# Reading side-chain changes in a nanobody interface

The target is a helix-turn-helix transcriptional regulator, possibly a single domain of it.

Target sequence: MNDAQTKPQPLTRNRPSVVDGQGQPVRLTPREQEVLYYCAHAKTSWEIGRILGCEASTVNYHVGNILRKFSVCTRVAAVIKALRYGLLTIQ

Starting nanobody, numbered sequentially rather than by an antibody scheme: QVQLVESGGGLVQAGGSLRLSCAASGFTLSSYSVAWYRQAPGKEREWVAAILSSGGSTKYADSVKGRFTISRDNAKNTVYLQMNSLKPEDTAVYYCYVDSDRSYWGQGTQVTVSA

Every structure and binding outcome here is a computed prediction, with no laboratory measurement behind it.

## Ser54Ile and Gly56Tyr

The starting nanobody has no reliable placement on the target, so its CDR2 residues Ser54 and Gly56 have no assignable contacts. What happens when they become isoleucine and tyrosine?

Result: The candidate is predicted to bind better and becomes the working design. Ile54 rests against target Tyr37, while Tyr56 finds no lasting partner. Covering an aromatic ring with a hydrophobic side chain may help, though this pair cannot separate the two changes.

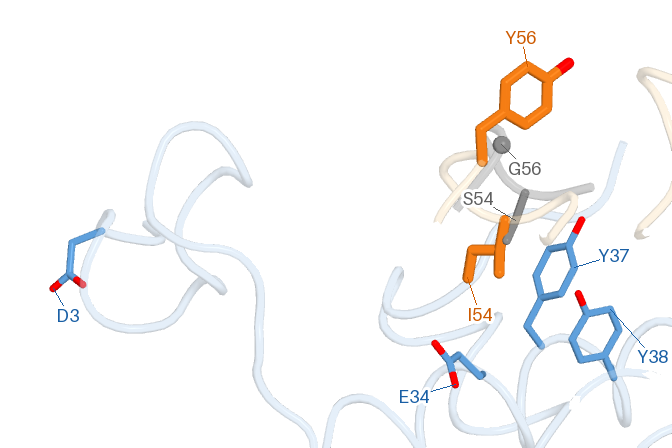
Ser54Ile and Gly56Tyr, with old side chains gray, new ones orange, and target residues including Glu34, Tyr37 and Tyr38 blue. Dashes in these pictures mark polar contacts in a single prediction; a bond that most other predictions lack is treated as absent in the text.

## Ala35Asp and Ser53Asp

Binder Ala35 in CDR1 grazes target Arg50, and Ser53 in CDR2 lightly meets target Tyr37 and Tyr38. How does aspartate fare at both positions?

Result: Predicted binding is far worse, and no dependable pose remains. Carboxylates are costly to strip of water, which may outweigh any attraction to Arg50.

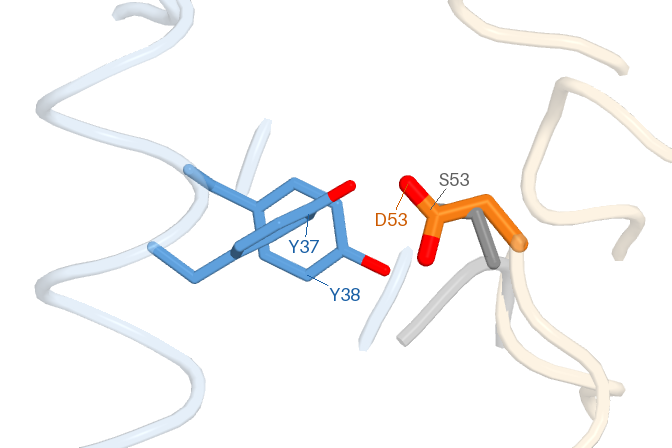
Ser53Asp overlaid on the working design's pose, with target Tyr37 and Tyr38.

## Ser53Pro

Binder Ser53 sits at the edge of target Tyr37 and Tyr38. What does proline do here?

Result: This change is predicted to diminish binding greatly, leaving the nanobody's position uncertain. Proline removes both the hydroxyl and the backbone NH, and its ring may distort CDR2.

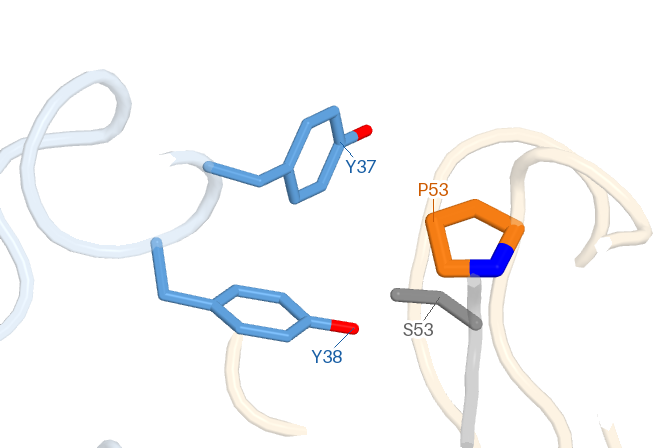
Ser53Pro beside target Tyr37 and Tyr38.

## Ser53His

Histidine is polar like serine, but aromatic. How does it compare with binder Ser53 beside the same target tyrosines?

Result: The candidate is predicted to bind worse and has no trustworthy pose. The setback is milder than with proline, but the position seems to prefer a small polar residue.

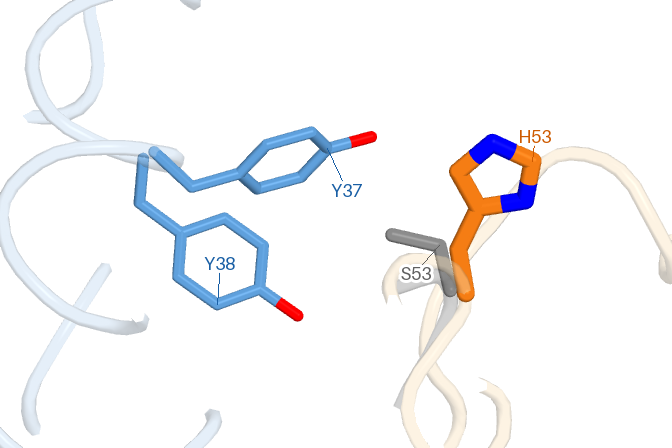
Ser53His laid onto the working design's pose, with target Tyr37 and Tyr38.

## Leu52Ser and Arg102Thr

The binder's Leu52 in CDR2 lies against target Glu34 and the target's own Leu52, while Arg102 in CDR3 has no consistent contact. What follows from shortening them to serine and threonine?

Result: Binding is predicted to be much worse, with no clear docking arrangement. Lost leucine packing is a plausible cause, although Arg102Thr may contribute.

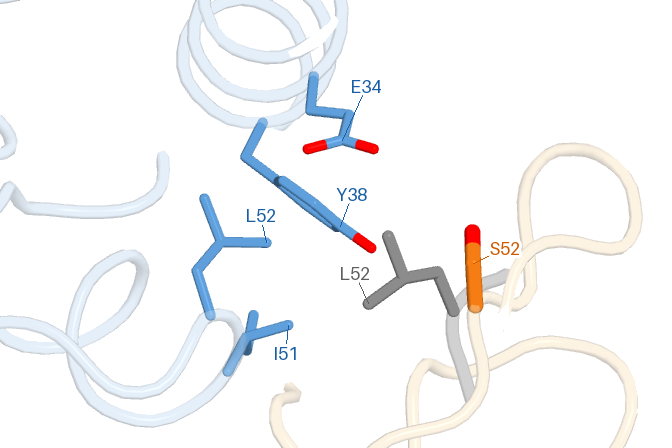
Leu52Ser superimposed on the earlier pose, with target Glu34, Tyr38, Ile51 and Leu52.

## Asp99Tyr

In CDR3, binder Asp99 forms a salt bridge with target Lys43 and touches target Ile51. What is the effect of tyrosine?

Result: It is predicted to diminish binding sharply, and the pose becomes unreliable. A neutral ring cannot supply the charge that pairs with Lys43, and may also be too bulky.

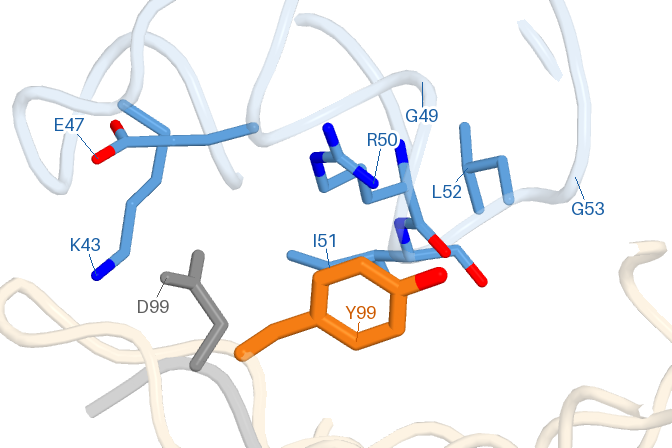
Asp99Tyr placed on the earlier pose, with target residues including Lys43, Glu47, Arg50 and Ile51.

## Ala50Leu and Lys59Asn

In CDR2, binder Ala50 brushes target Ile51, and Lys59 forms a salt bridge with target Glu34 while lying near the like charge of target Arg31. How do leucine at 50 and asparagine at 59 fare?

Result: This candidate is predicted to bind far worse and cannot be placed with confidence. Asparagine gives up the salt bridge along with any repulsion, and leucine may crowd Ile51. Either could be responsible.

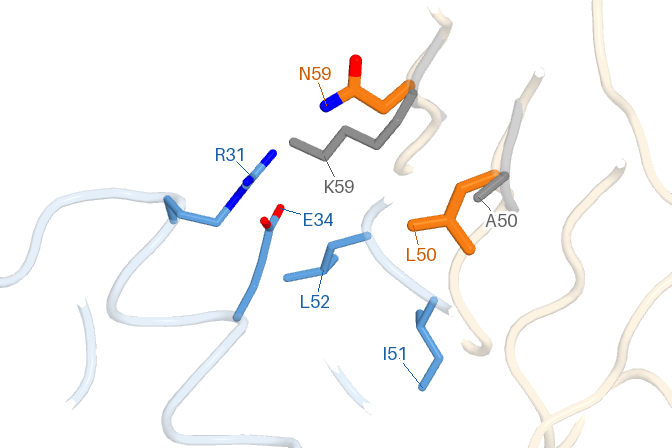
Lys59Asn and Ala50Leu overlaid on the earlier pose, with target Arg31, Glu34, Ile51 and Leu52.

## Ser103Glu

Binder Ser103 in CDR3 has no regular partner on the target. What does a longer, negatively charged glutamate do?

Result: The change is predicted to boost binding and joins the working design. Glu103 forms a salt bridge with target Arg50 and lies against target Glu47, while binder Asp99 trades packing against target Ile51 for Glu47. The new charge pair probably outweighs repulsion from that acidic neighbour.

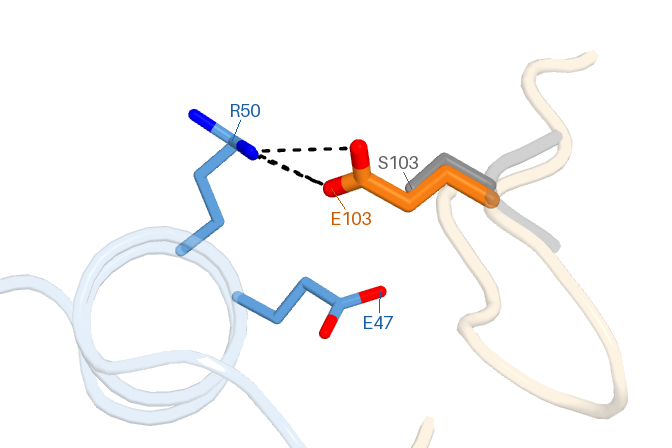
Ser103Glu with target Glu47 and Arg50.

## Ser33Trp and Leu52Tyr

Binder Ser33 in CDR1 hydrogen-bonds to target Tyr38, and binder Leu52 contacts target Glu34 and Leu52. What if they become tryptophan and tyrosine?

Result: Together they are predicted to diminish binding severely, with no settled pose. The large rings may overfill the space around target Tyr38 and Leu52.

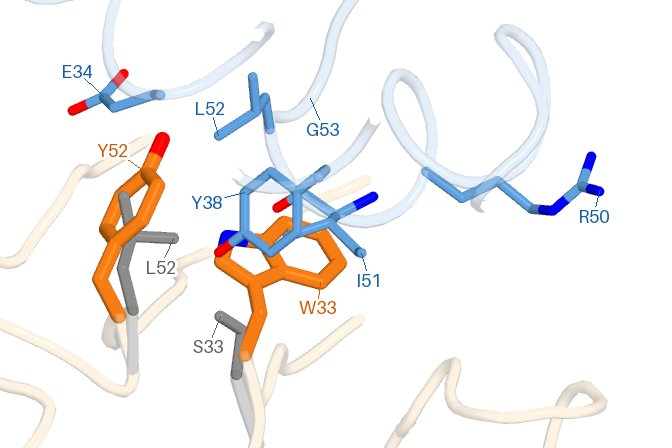
Leu52Tyr and Ser33Trp laid onto the earlier pose, with target residues including Glu34, Tyr38, Ile51 and Leu52.

## Leu52Met and Ile54Ser

Binder Leu52 sits against target Glu34 and Leu52, and binder Ile54 against target Tyr37. How do a flexible methionine and a small serine compare?

Result: Predicted binding is far worse, and the placement is unresolved. Serine offers Tyr37 less hydrophobic surface, and methionine may not reproduce leucine's branched shape.

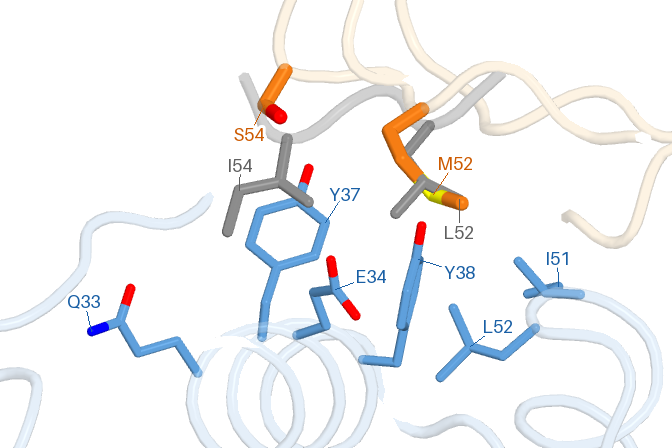
Leu52Met and Ile54Ser superimposed on the earlier pose, with target residues including Glu34, Tyr37 and Leu52.

## Ser33Trp and Asp99Glu

Binder Ser33 hydrogen-bonds to target Tyr38. Binder Asp99 holds target Lys43 through a salt bridge and a backbone hydrogen bond, and touches target Glu47. What comes of enlarging them to tryptophan and glutamate?

Result: The candidate is predicted to bind much worse, without a credible pose. Charge is preserved, so added bulk or reach at either position is the likelier cause.

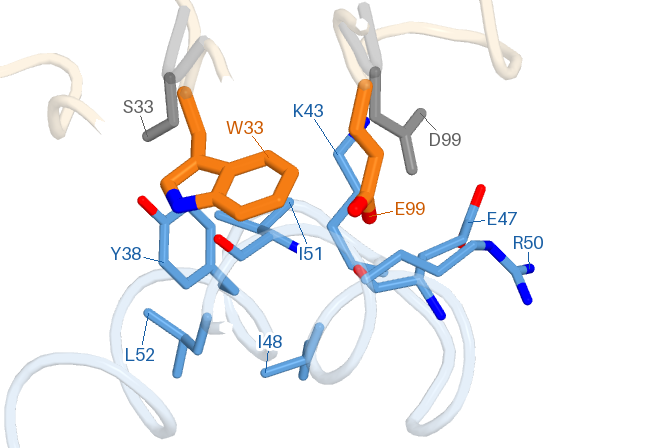
Asp99Glu and Ser33Trp placed on the earlier pose, with target residues including Tyr38, Lys43, Glu47 and Ile51.

## Ser33Thr

Threonine keeps a hydroxyl and adds a methyl group. How does it perform in place of binder Ser33, the hydrogen-bond partner of target Tyr38?

Result: Even this modest change is predicted to diminish binding greatly, and no reliable pose emerges. Branching next to the backbone may fit poorly here, suggesting that shape matters more than having a hydroxyl.

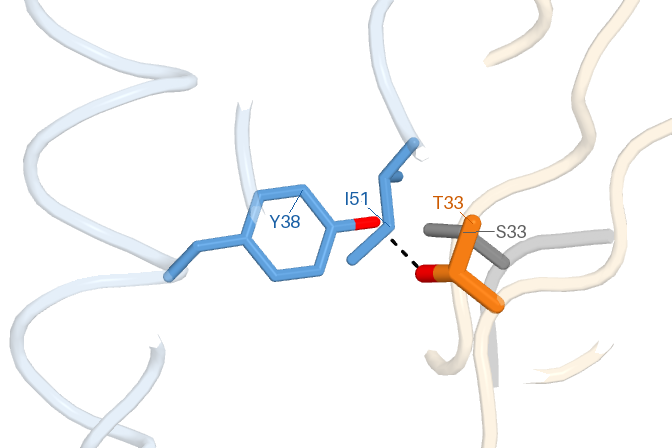
Ser33Thr with target Tyr38 and Ile51.

## Ser33Pro and Ser57Arg

Binder Ser33 hydrogen-bonds to target Tyr38, while Ser57 in CDR2 only skims target Glu34. What happens with proline at 33 and arginine at 57?

Result: The pair is predicted to boost binding, and both enter the working design. Pro33 nestles against target Tyr38 and Ile51. Arg57 lies along target Glu34, forms a salt bridge with it, and hydrogen-bonds to target Gln33 and the backbone of target Pro30. Binder Ser53 now hydrogen-bonds to Tyr38, and binder Asp99 regains contact with Ile51. Compact nonpolar packing and arginine's long polar reach could both contribute.

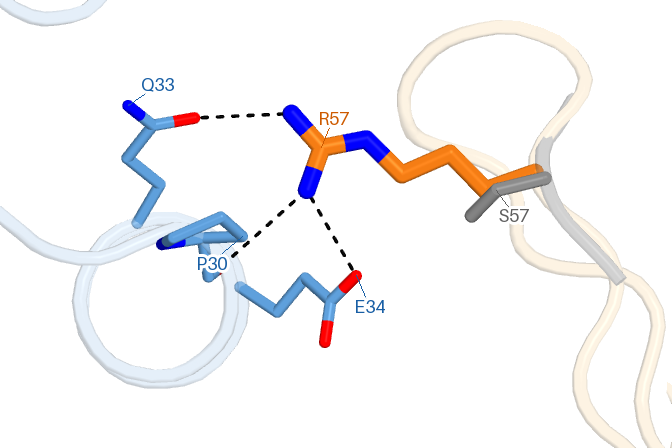
Ser57Arg with target Pro30, Gln33 and Glu34.

## Tyr32His and Ser53His

Binder Tyr32 in CDR1 makes no persistent target contact, whereas Ser53 has side-chain and backbone hydrogen bonds with target Tyr38. What does histidine do at both sites?

Result: This candidate is predicted to bind worse. His32 still has no steady partner, and His53 instead packs against and hydrogen-bonds to target Tyr37. Binder Arg57 loses its hydrogen bonds to target Pro30 and Gln33 and its packing against Glu34, which suggests that CDR2 shifts.

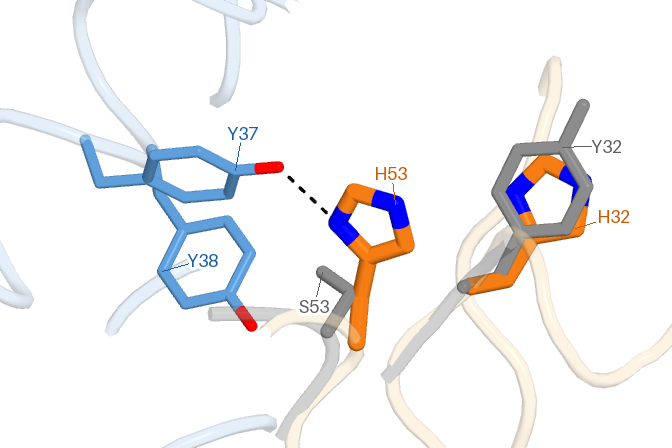
Ser53His and Tyr32His with target Tyr37 and Tyr38.

## Ala50Leu and Ser53His

Binder Ala50 just reaches target Ile51, and binder Ser53 bonds to target Tyr38. How does the nanobody respond to leucine and histidine in their places?

Result: Binding is predicted to be far worse, with no convincing pose. Both changes enlarge small residues facing the target, so crowding is a reasonable explanation.

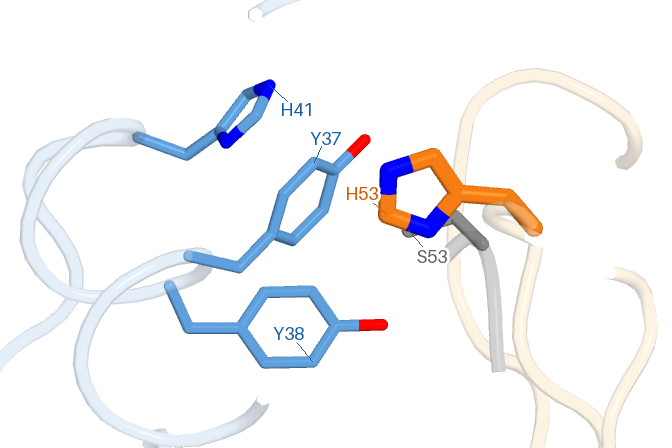
Ser53His overlaid on the earlier pose, with target Tyr37, Tyr38 and His41.

## Ile54Ser

Binder Ile54 leans on target Tyr37. What happens when it alone returns to serine?

Result: The reversal is predicted to diminish binding sharply. Ser54 still touches Tyr37, but binder Arg57 loses its hydrogen bond to the target Pro30 backbone and its packing against target Glu34. Isoleucine probably both covers the ring better and steadies the loop.

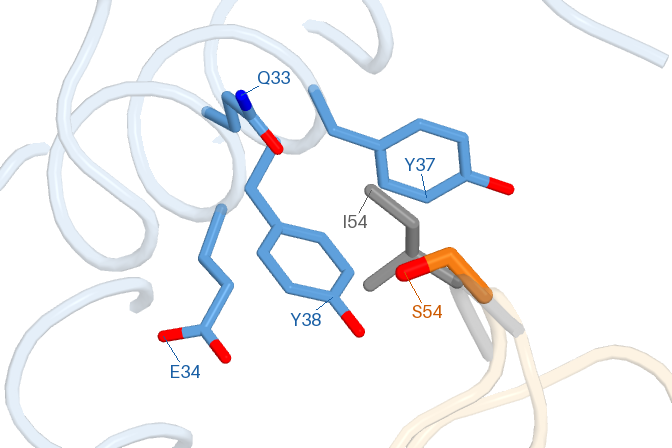
Ile54Ser with target Gln33, Glu34, Tyr37 and Tyr38.

## Ala50Leu

Binder Ala50 makes only glancing contact with the hydrophobic target Ile51. What does leucine do as the sole change?

Result: The candidate is predicted to bind far worse and lacks a dependable pose. This change could therefore account for both earlier losses that include it. A light contact apparently need not mean spare room.

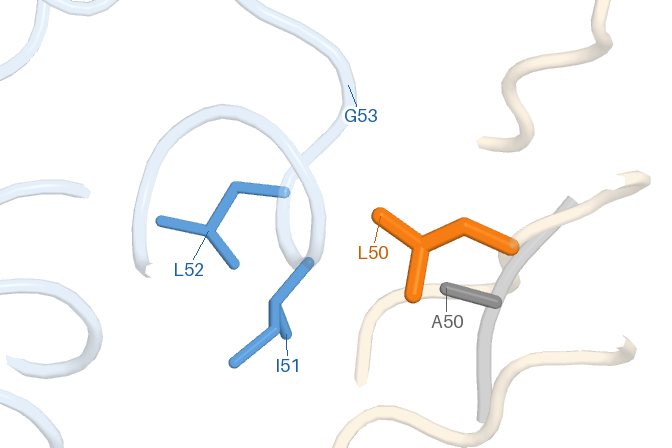
Ala50Leu with target Ile51, Leu52 and Gly53.

## Pro33Ser and Asp99Glu

Binder Pro33 rests on target Tyr38 and Ile51, while binder Asp99 pairs with target Lys43 and touches Glu47 and Ile51. How do serine and glutamate compare?

Result: Predicted binding is much worse. Glu99 keeps aspartate's contacts, and Ser33 touches and hydrogen-bonds to Tyr38 but loses Ile51. Binder Ser53 swaps its hydrogen bonding from target Tyr38 to Tyr37. That rearrangement may matter, but the contacts do not fully explain so large a loss.

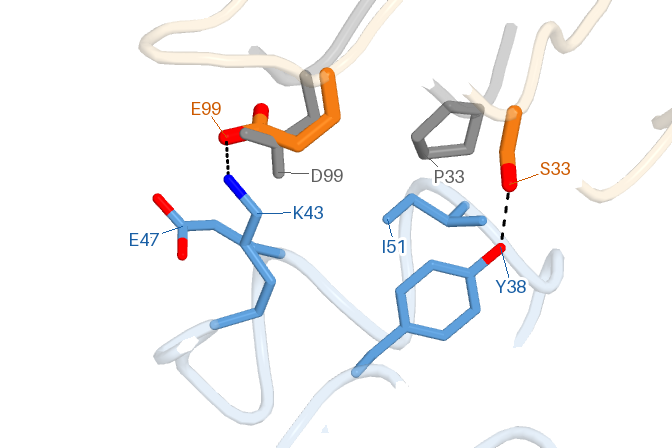
Asp99Glu and Pro33Ser with target Tyr38, Lys43, Glu47 and Ile51.

## Ser33Pro, Ser54Ile, Gly56Tyr, Ser57Arg and Ser103Glu together

The best design overall carries these changes. It is predicted to bind far better than the starting nanobody, with moderate confidence in the modelled interface.

Final sequence: QVQLVESGGGLVQAGGSLRLSCAASGFTLSSYPVAWYRQAPGKEREWVAAILSIGYRTKYADSVKGRFTISRDNAKNTVYLQMNSLKPEDTAVYYCYVDSDREYWGQGTQVTVSA

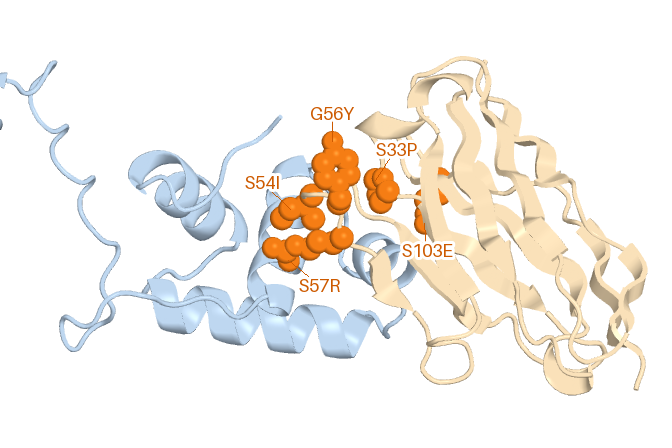
The whole final complex, with the target pale blue, the binder pale orange and side chains that differ from the start as orange spheres.

## What this target wants from a binder

The predictions favor closely fitted nonpolar side chains: binder Pro33 against target Tyr38 and Ile51, binder Leu52 against target Glu34 and Leu52, and binder Ile54 against target Tyr37. Beside them, the small binder Ser53 hydrogen-bonds to Tyr38. The binder's aromatic Tyr37, Trp47 and Tyr97 cover the target stretch from Arg50 to Gly53, though no candidate tests them.

They also favor complementary charges around this patch, with binder Arg57 and Lys59 facing target Glu34, binder Asp99 facing target Lys43, and binder Glu103 facing target Arg50. Among the introduced residues, Ile54 and Glu103 have support from single changes, whereas Pro33, Tyr56 and Arg57 are only tested in pairs.

The predictions argue against leucine at binder position 50, threonine at 33, proline or histidine at 53, serine at 54 and tyrosine at 99. Less directly, paired changes discourage tryptophan at 33, glutamate at 99 and replacing binder Leu52. Overall, they favor keeping positions 33, 50 and 53 compact and placing long side chains where they can reach an opposite charge.